The binder covers a helical surface of large ribosomal subunit protein uL29 from a Patescibacteria bacterium, where a cluster of arginines lies beside a stretch of mostly nonpolar side chains. The binder is a nanobody of 124 residues, whose three variable loops are called CDR1, CDR2 and CDR3. All structures and binding outcomes here are computed predictions, not laboratory measurements.

Target sequence: MKLKEIRAKSVSDLQKLLAEKRETLRDIRFKVSQNQHKNYNELGVLKSDIAQILTVMKEMKLVDELSNKDSK

Starting design: DVQLVESGGGLVQPGGSLRLSCAYSGSTSSIFAVDWYRQAPGKERELVAGIIKGSSKYADSTNYADSVKGRFTISRDSAKNTVYLQMNSLKPEDTAVYYCNAETFRRGELYDYWGQGTQVTVSS

Predicted complex (target, then binder):
């Protein structure tokens, strides 16, 4: 998933997406430990997606703080 | 690192209520999510409820397994470094060891940590 796609989502959508990615990551971790999952690259992609989502959510907090200093 | 301690389990009759606590300590500022799982004898561990920490600008995000939706409520008290699972209308099918899991994100790395679990038994 590309960073610009993540930045285009609302906080509500990002929270839902994060929950979905976390569930998938937990399932894949279990299957990999049992040698039942053949696509090990999927694990790395999921971790990267989760990290980017968390980064964007932190940036949204910072942007809100900066926009508040413009007035009053 | 993060340490988790579950408490609040016990024996309760069907229809009763319990509140589980997951107290976390250590590097707690890196925790972005806490989940409750359960594992009944002979079954796989399953997600029960999860909470993703919000901020001053947006609320915590919660999710629930279909089997517990409407009966269980997950909540967080950041001042006490504790996540709760309020379990109402308990059924014998809810009997399991309940575990909390904390997921951390720091310096681009994801780690998760587990507690030791607390037993919940729903039996007449």
């Amino acid at each position: 998933m590309k960073l610009k796609e993540i930045r285009a989502k609302s906080v509500s959508d990002l929270q839902k997406l994060l929950a979905e990615k976390r569930e998938t990551l937990r399932d894949i971790r279990f299957k990999v430990s049992q040698n039942q999952h053949k696509n090990y690259n999927e694990l790395g992609v999921l971790k990267s997606d989760i990290a980017q989502i968390l980064t964007v959510m932190k940036e949204m907090k910072l942007v809100d703080e900066l926009s508040n200093k413009d007035s009053k | 690192d993060v340490q988790l301690v579950e408490s609040g389990g016990g024996l309760v009759q069907p229809g009763g209520s319990l509140r589980l606590s997951c107290a976390y300590s250590g590097s707690t500022s890196s925790i972005f999510a806490v989940d409750w799982y359960r594992q009944a004898p002979g079954k796989e561990r399953e997600l029960v409820a999860g909470i993703i920490k919000g901020s001053s600008k947006y609320a915590d995000s919660t999710n629930y397994a279909d089997s517990v939706k409407g009966r269980f409520t997950i909540s967080r008290d950041s001042a006490k470094n504790t996540v709760y699972l309020q379990m109402n209308s308990l059924k014998p099918e809810d009997t399991a060891v309940y575990y909390c899991n904390a997921e951390t994100f720091r310096r681009g790395e994801l780690y998760d940590y587990w507690g030791q679990g607390t037993q919940v038994t729903v039996s007449s």

Residues are numbered sequentially along each chain, without an antibody numbering scheme. Every mutation is made in the binder, on the best design so far, and judged against that design.

## Asp35Leu

The binder's Asp35, in CDR1, forms salt bridges with the target's Arg22 and Arg26. With leucine in its place, the binder's hold is predicted to loosen. No reliable pose emerges, probably because a hydrocarbon side chain cannot balance the charge of the arginines.

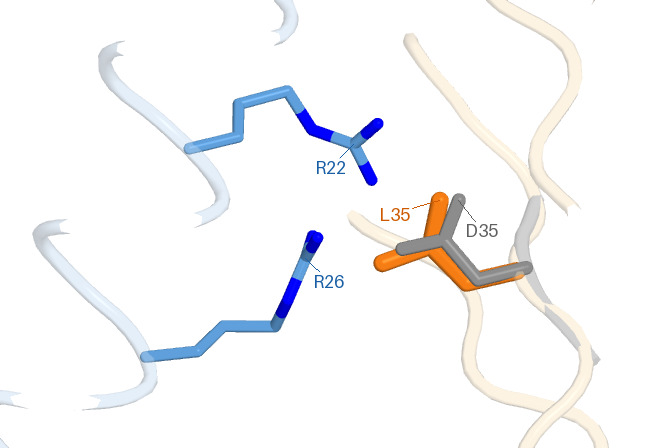
Asp35Leu laid onto the earlier pose, with the old side chain in gray, the new one in orange and the target's Arg22 and Arg26 in blue. Only one of the repeated predictions is pictured each time, with dashes for its possible hydrogen bonds; the description keeps to bonds found in a majority of the models.

## Gly50Trp

Gly50, in CDR2, makes no steady contact with the target. Introduced into the binder, Gly50Trp lowers the predicted affinity, and the mutant cannot be placed with confidence. There may simply be too little room here for an indole ring.

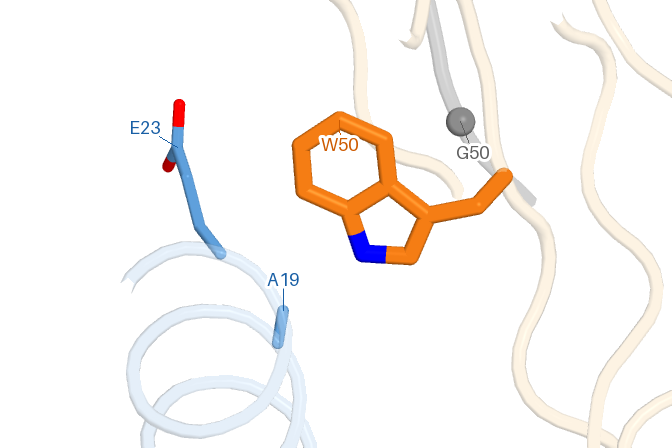
Gly50Trp with the target's Ala19 and Glu23.

## Phe32Glu

Phe32, in CDR1, rests against the target's Leu18, Arg22 and Leu54. Comparing Phe32Glu with the starting design, the predicted advantage in binding goes to the starting design. The mutant's pose is uncertain. Although glutamate could pair with the arginine, it would probably bury a charge against the leucines, which an aromatic ring suits better.

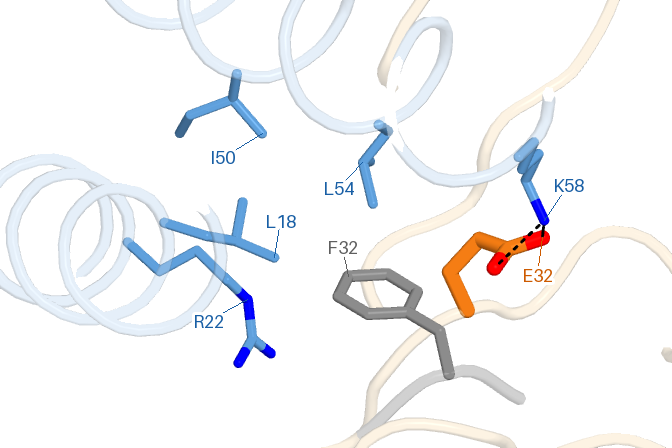
Phe32Glu among the target's Leu18, Arg22, Ile50, Leu54 and Lys58.

## Leu110Pro

Leu110, in CDR3, lies against the target's Lys47 and Ile50. Leu110Pro likely makes the nanobody a looser binder, and no dependable complex is modelled. Proline reaches less far than leucine and restricts the backbone, so both the packing and the shape of the loop may suffer.

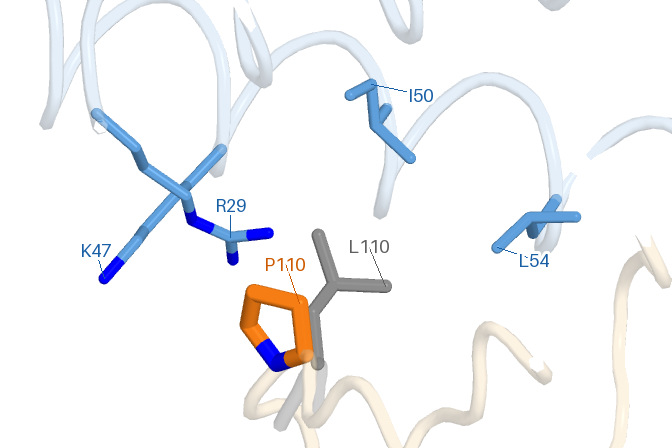
Leu110Pro laid onto the earlier pose, near the target's Arg29, Lys47, Ile50 and Leu54.

## Phe32Tyr

This mutation adds a hydroxyl to the ring that meets the target's Leu18, Arg22 and Leu54. Provided Phe32Tyr is present, the binder's hold is expected to tighten. Tyrosine keeps that packing and adds a hydrogen bond to Arg22, while the binder's Phe105 gains contact with the target's Thr55. A ring with a polar tip seems well matched to a site that is part leucine and part arginine. The mutation is carried forward.

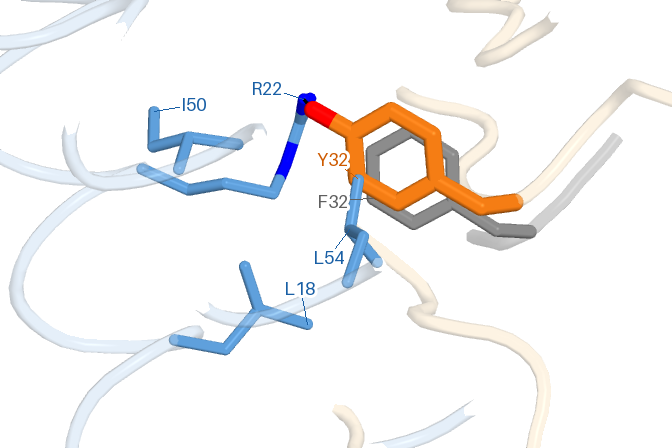
Phe32Tyr with the target's Leu18, Arg22, Ile50 and Leu54.

## Gly50Trp with Tyr32

In the design carrying Tyr32, the binder's Gly50 just grazes the target's Arg26. Introducing Gly50Trp here severely compromises the computed affinity. The mutant finds no settled pose, which suggests that tryptophan crowds the approach to the target's helix.

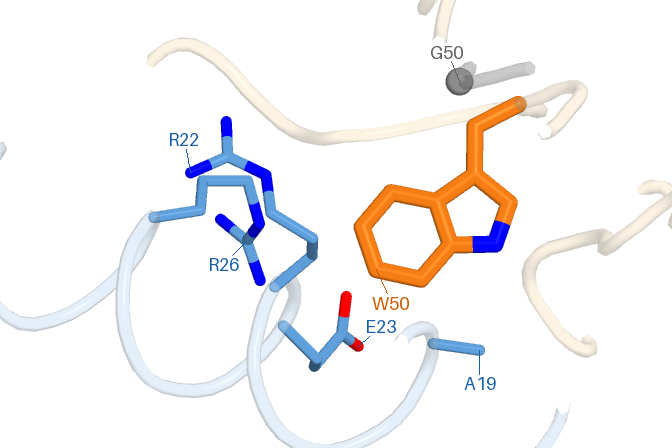
Gly50Trp near the target's Ala19, Arg22, Glu23 and Arg26.

## Phe105Leu

Phe105, in CDR3, covers the target's Ala51, Leu54 and Thr55. Between Phe105Leu and the best design so far, predicted binding favors the existing design. Leucine still meets Ala51 and Leu54 but loses Thr55, and the binder's Tyr32 loses its hydrogen bond to the target's Arg22. The smaller side chain probably covers this shallow patch less completely than a flat ring.

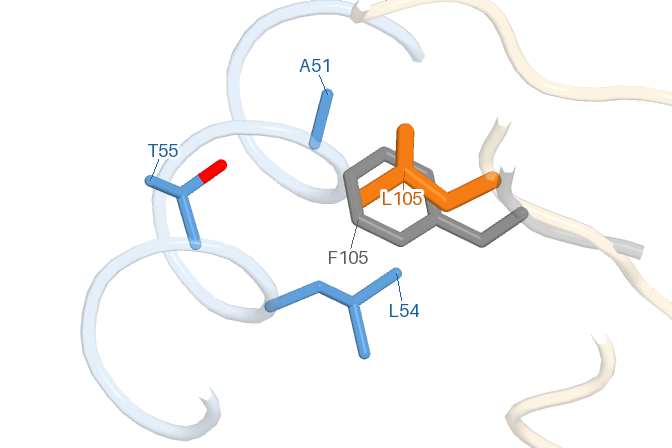
Phe105Leu with the target's Ala51, Leu54 and Thr55.

## Asp112Gln

Asp112, in CDR3, forms a salt bridge with the target's Arg29 in the starting design but now only brushes it. Asp112Gln likely makes the nanobody a tighter binder. Glutamine lies against Arg29 and hydrogen bonds to it, so a longer, neutral side chain may fit better than a charge left poorly paired. The gain comes although the binder's Phe105 loses the target's Thr55 and the binder's Lys53 approaches the like charge of the target's Lys61. Gln112 joins Tyr32 in the design.

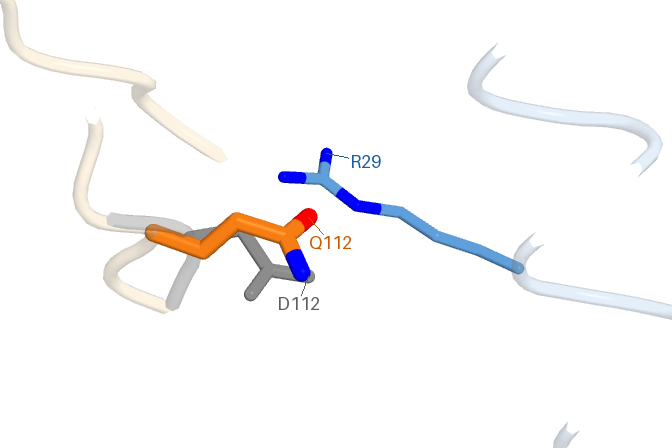
Asp112Gln beside the target's Arg29.

## Gly50Trp with Tyr32 and Gln112

With Phe32Tyr/Asp112Gln in place, the binder's Gly50 still makes only glancing contact with the target's Arg26. When Gly50Trp is added, the predicted hold loosens greatly, and again no pose can be trusted. The same result in three backgrounds points to a local lack of space: a residue that hardly touches the target is not necessarily free to grow.

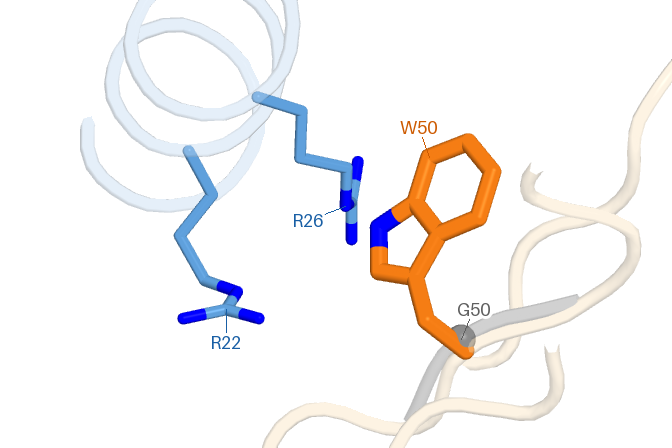
Gly50Trp laid onto the earlier pose, with the target's Arg22 and Arg26.

## Asp35Trp

The binder's Asp35 remains paired with the target's Arg22 and Arg26. Introduced at this position, tryptophan gives a much poorer predicted affinity, with no convincing pose. An indole can stack on arginine, but like leucine it offers no negative charge, and that shared deficit probably explains both results.

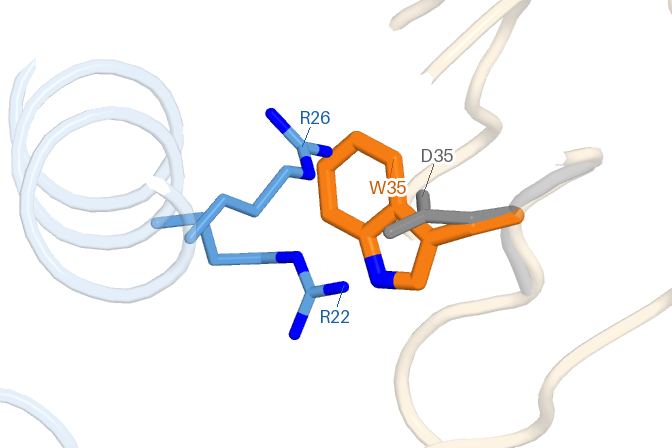
Asp35Trp laid onto the earlier pose, facing the target's Arg22 and Arg26.

## Phe105Ile

The binder's Phe105 now rests on the target's Ala51 and Leu54. Setting Phe105Ile against the best design so far, the computed advantage lies heavily with the existing design. The mutant's placement is unresolved. Isoleucine is nonpolar too, but it is shorter and branches near the backbone, so it probably cannot reproduce the ring's broad contact.

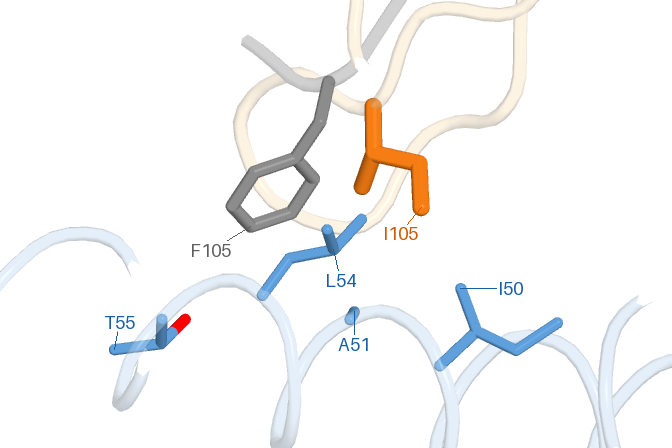
Phe105Ile laid onto the earlier pose, with the target's Ile50, Ala51, Leu54 and Thr55.

## Glu103Gln

Glu103, in CDR3, makes salt bridges to the target's Arg22 and Arg29. Glu103Gln likely makes the nanobody a far looser binder, for which no credible pose is found. Glutamine has almost the same shape as glutamate, so the charge itself appears to be what matters here.

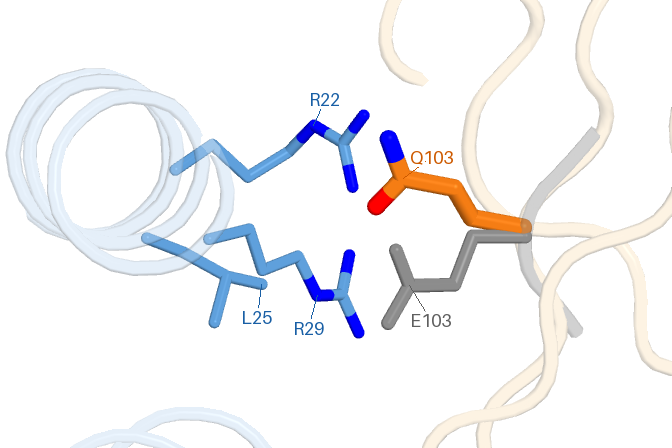
Glu103Gln laid onto the earlier pose, with the target's Arg22, Leu25 and Arg29.

## Tyr32Phe

The binder's Tyr32 touches the target's Leu18, Arg22 and Leu54, and hydrogen bonds to Arg22. With phenylalanine restored, the hold is predicted to loosen sharply. The ring keeps its packing partners but loses the hydrogen bond. Elsewhere, the binder's Tyr37 gains a hydrogen bond to the target's Arg26, and the binder's Lys53 moves away from the target's Lys61. Neither change appears to compensate, which supports a real role for the hydroxyl.

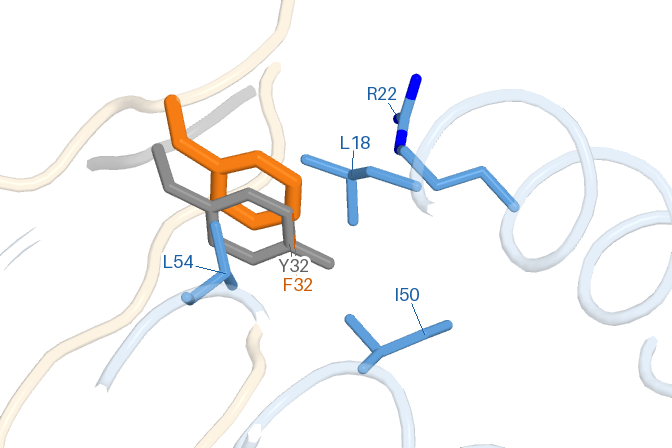
Tyr32Phe with the target's Leu18, Arg22, Ile50 and Leu54.

## Lys57Ile

Lys57, in CDR2, lies against the target's Asp64 without forming a salt bridge. Introduced into the binder, Lys57Ile improves the predicted affinity. Isoleucine contacts the target's Met60 and Lys61 as well as Asp64. The binder's Lys53 is no longer close to Lys61, although its Tyr32 loses touch with the target's Leu18. Wider nonpolar packing and less positive charge near Lys61 may both contribute. Ile57 is kept alongside Tyr32 and Gln112.

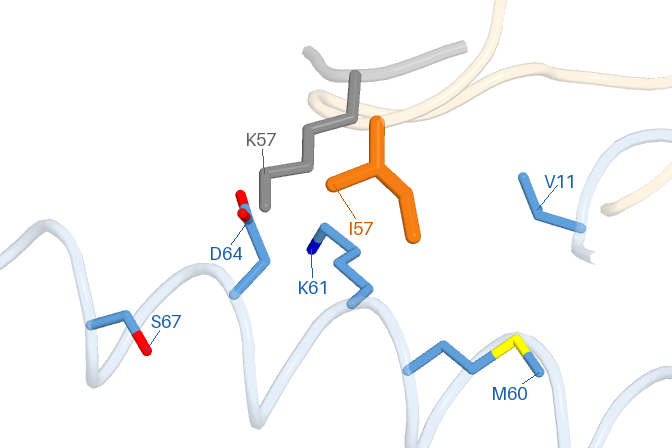
Lys57Ile with the target's Val11, Met60, Lys61, Asp64 and Ser67.

## Leu110Trp

The binder's Leu110 still sits on the target's Lys47 and Ile50. In predicted binding, Leu110Trp falls far behind the best design so far. Tryptophan touches the same residues and adds a hydrogen bond to the backbone of Lys47, but the binder adopts a different pose. The larger ring probably fits only by displacing the rest of the interface, a cost the new bond does not repay.

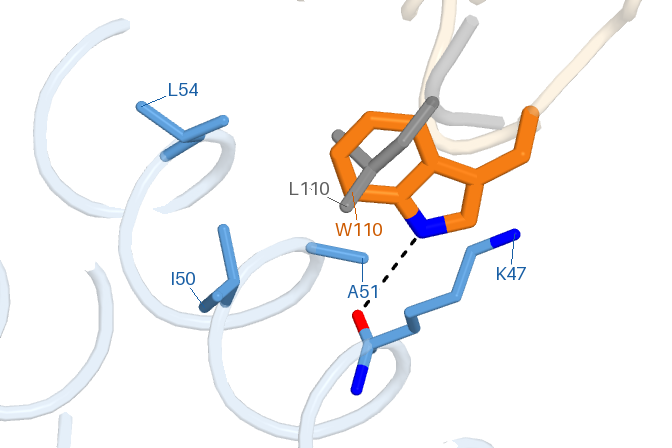
Leu110Trp with the target's Lys47, Ile50, Ala51 and Leu54.

## Phe105Leu with Tyr32, Ile57 and Gln112

In this background, the binder's Phe105 contacts the target's Ala51 and Leu54. Phe105Leu likely yields a much looser binder. Leucine retains only Ala51, and the pose shifts. Together with the earlier leucine and isoleucine mutants, this suggests that the ring's size and shape help seat CDR3 on the helix.

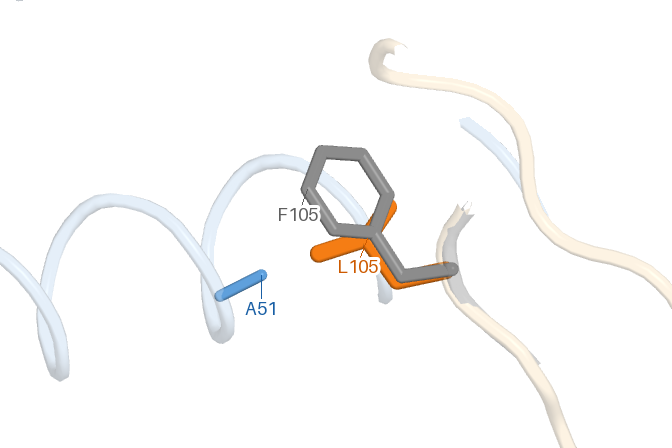
Phe105Leu with the target's Ala51, the earlier binder laid onto the new pose.

## Gly108Glu

Gly108, in CDR3, scarcely reaches the target's Ala51. With Gly108Glu present, the binder's hold is expected to loosen greatly, and the pose becomes unreliable. The contacts do not explain this. The loop may need a backbone conformation that glycine adopts more easily than other residues.

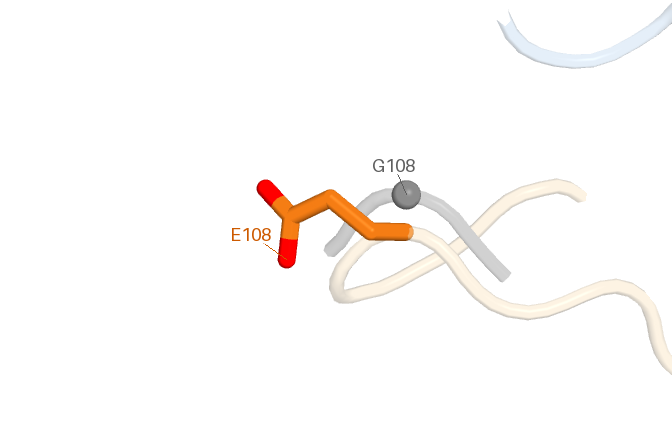
Gly108Glu laid onto the earlier pose, with no target residue near enough to be drawn.

## Leu110Asp

Leu110Asp puts a carboxylate where the binder's leucine meets the target's Lys47 and Ile50. The mutation gives a greatly reduced predicted affinity and no well-defined complex. A nearby lysine might seem to invite an acid, but the contact here is probably nonpolar, involving the lysine's hydrocarbon stem and the isoleucine.

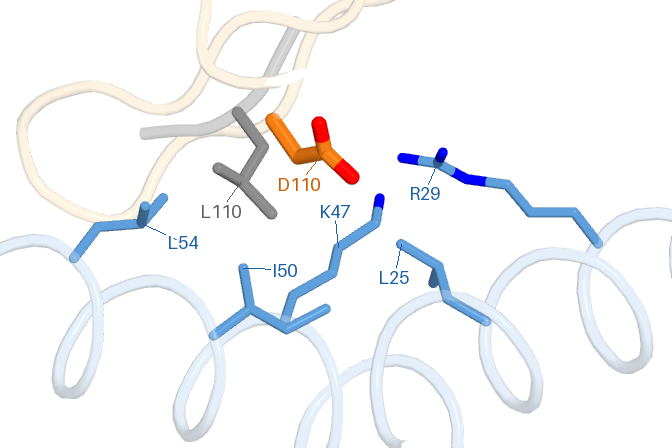
Leu110Asp laid onto the earlier pose, near the target's Leu25, Arg29, Lys47, Ile50 and Leu54.

## Gln112Leu

The binder's Gln112 lies along the target's Arg29 and hydrogen bonds to it. Between Gln112Leu and the best design so far, predicted binding is roughly tied. Leucine keeps the packing without the hydrogen bond, so the earlier gain over aspartate may owe more to a neutral side chain lying against the arginine than to that bond. Glutamine is retained.

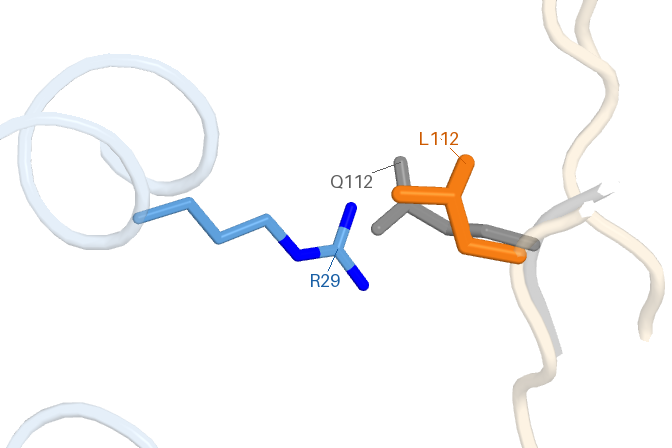
Gln112Leu beside the target's Arg29.

## The final design and its target

The best design overall is Phe32Tyr/Lys57Ile/Asp112Gln. It is predicted to bind far better than the starting design, though its modelled interface is only moderately certain.

Final design: DVQLVESGGGLVQPGGSLRLSCAYSGSTSSIYAVDWYRQAPGKERELVAGIIKGSSIYADSTNYADSVKGRFTISRDSAKNTVYLQMNSLKPEDTAVYYCNAETFRRGELYQYWGQGTQVTVSS

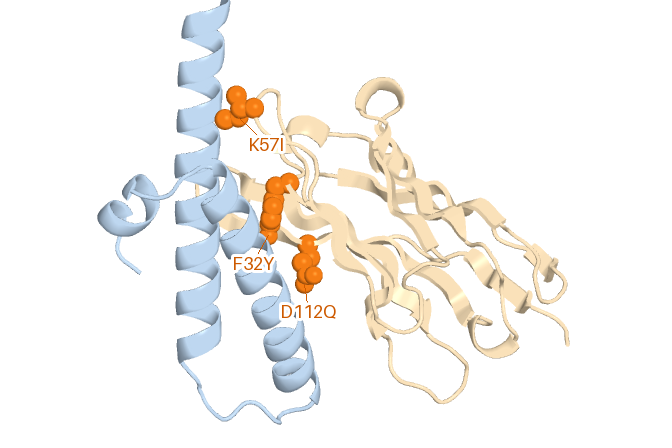
The final complex, with the target in pale blue, the binder in pale orange and the side chains changed by Phe32Tyr/Lys57Ile/Asp112Gln as orange spheres.

The predictions favor a binder that meets the target's Arg22, Arg26 and Arg29 with acids at positions 35 and 103. Tyrosine is preferred at binder position 32, where it can both pack on the target's Leu54 and hydrogen bond to Arg22. Not every neighbor of an arginine needs a charge: at position 112, neutral glutamine is favored over aspartate, and leucine does about as well.

Around these charge pairs, the predictions favor nonpolar side chains of the appropriate size: the binder's Phe105 on the target's Ala51 and Leu54, Leu110 on the target's Lys47 and Ile50, and Ile57 on the target's Met60, Lys61 and Asp64. The binder's Ile52, Tyr58 and Ala59 also contribute contacts, but their preferences are untested.

The changes to avoid, by the same predictions, are neutralizing either central acid, putting an acid at binder position 32 or 110, trading the Phe105 ring for leucine or isoleucine, and placing proline or tryptophan at 110. The binder's Gly50 and Gly108 are best left small, even though they hardly touch the target.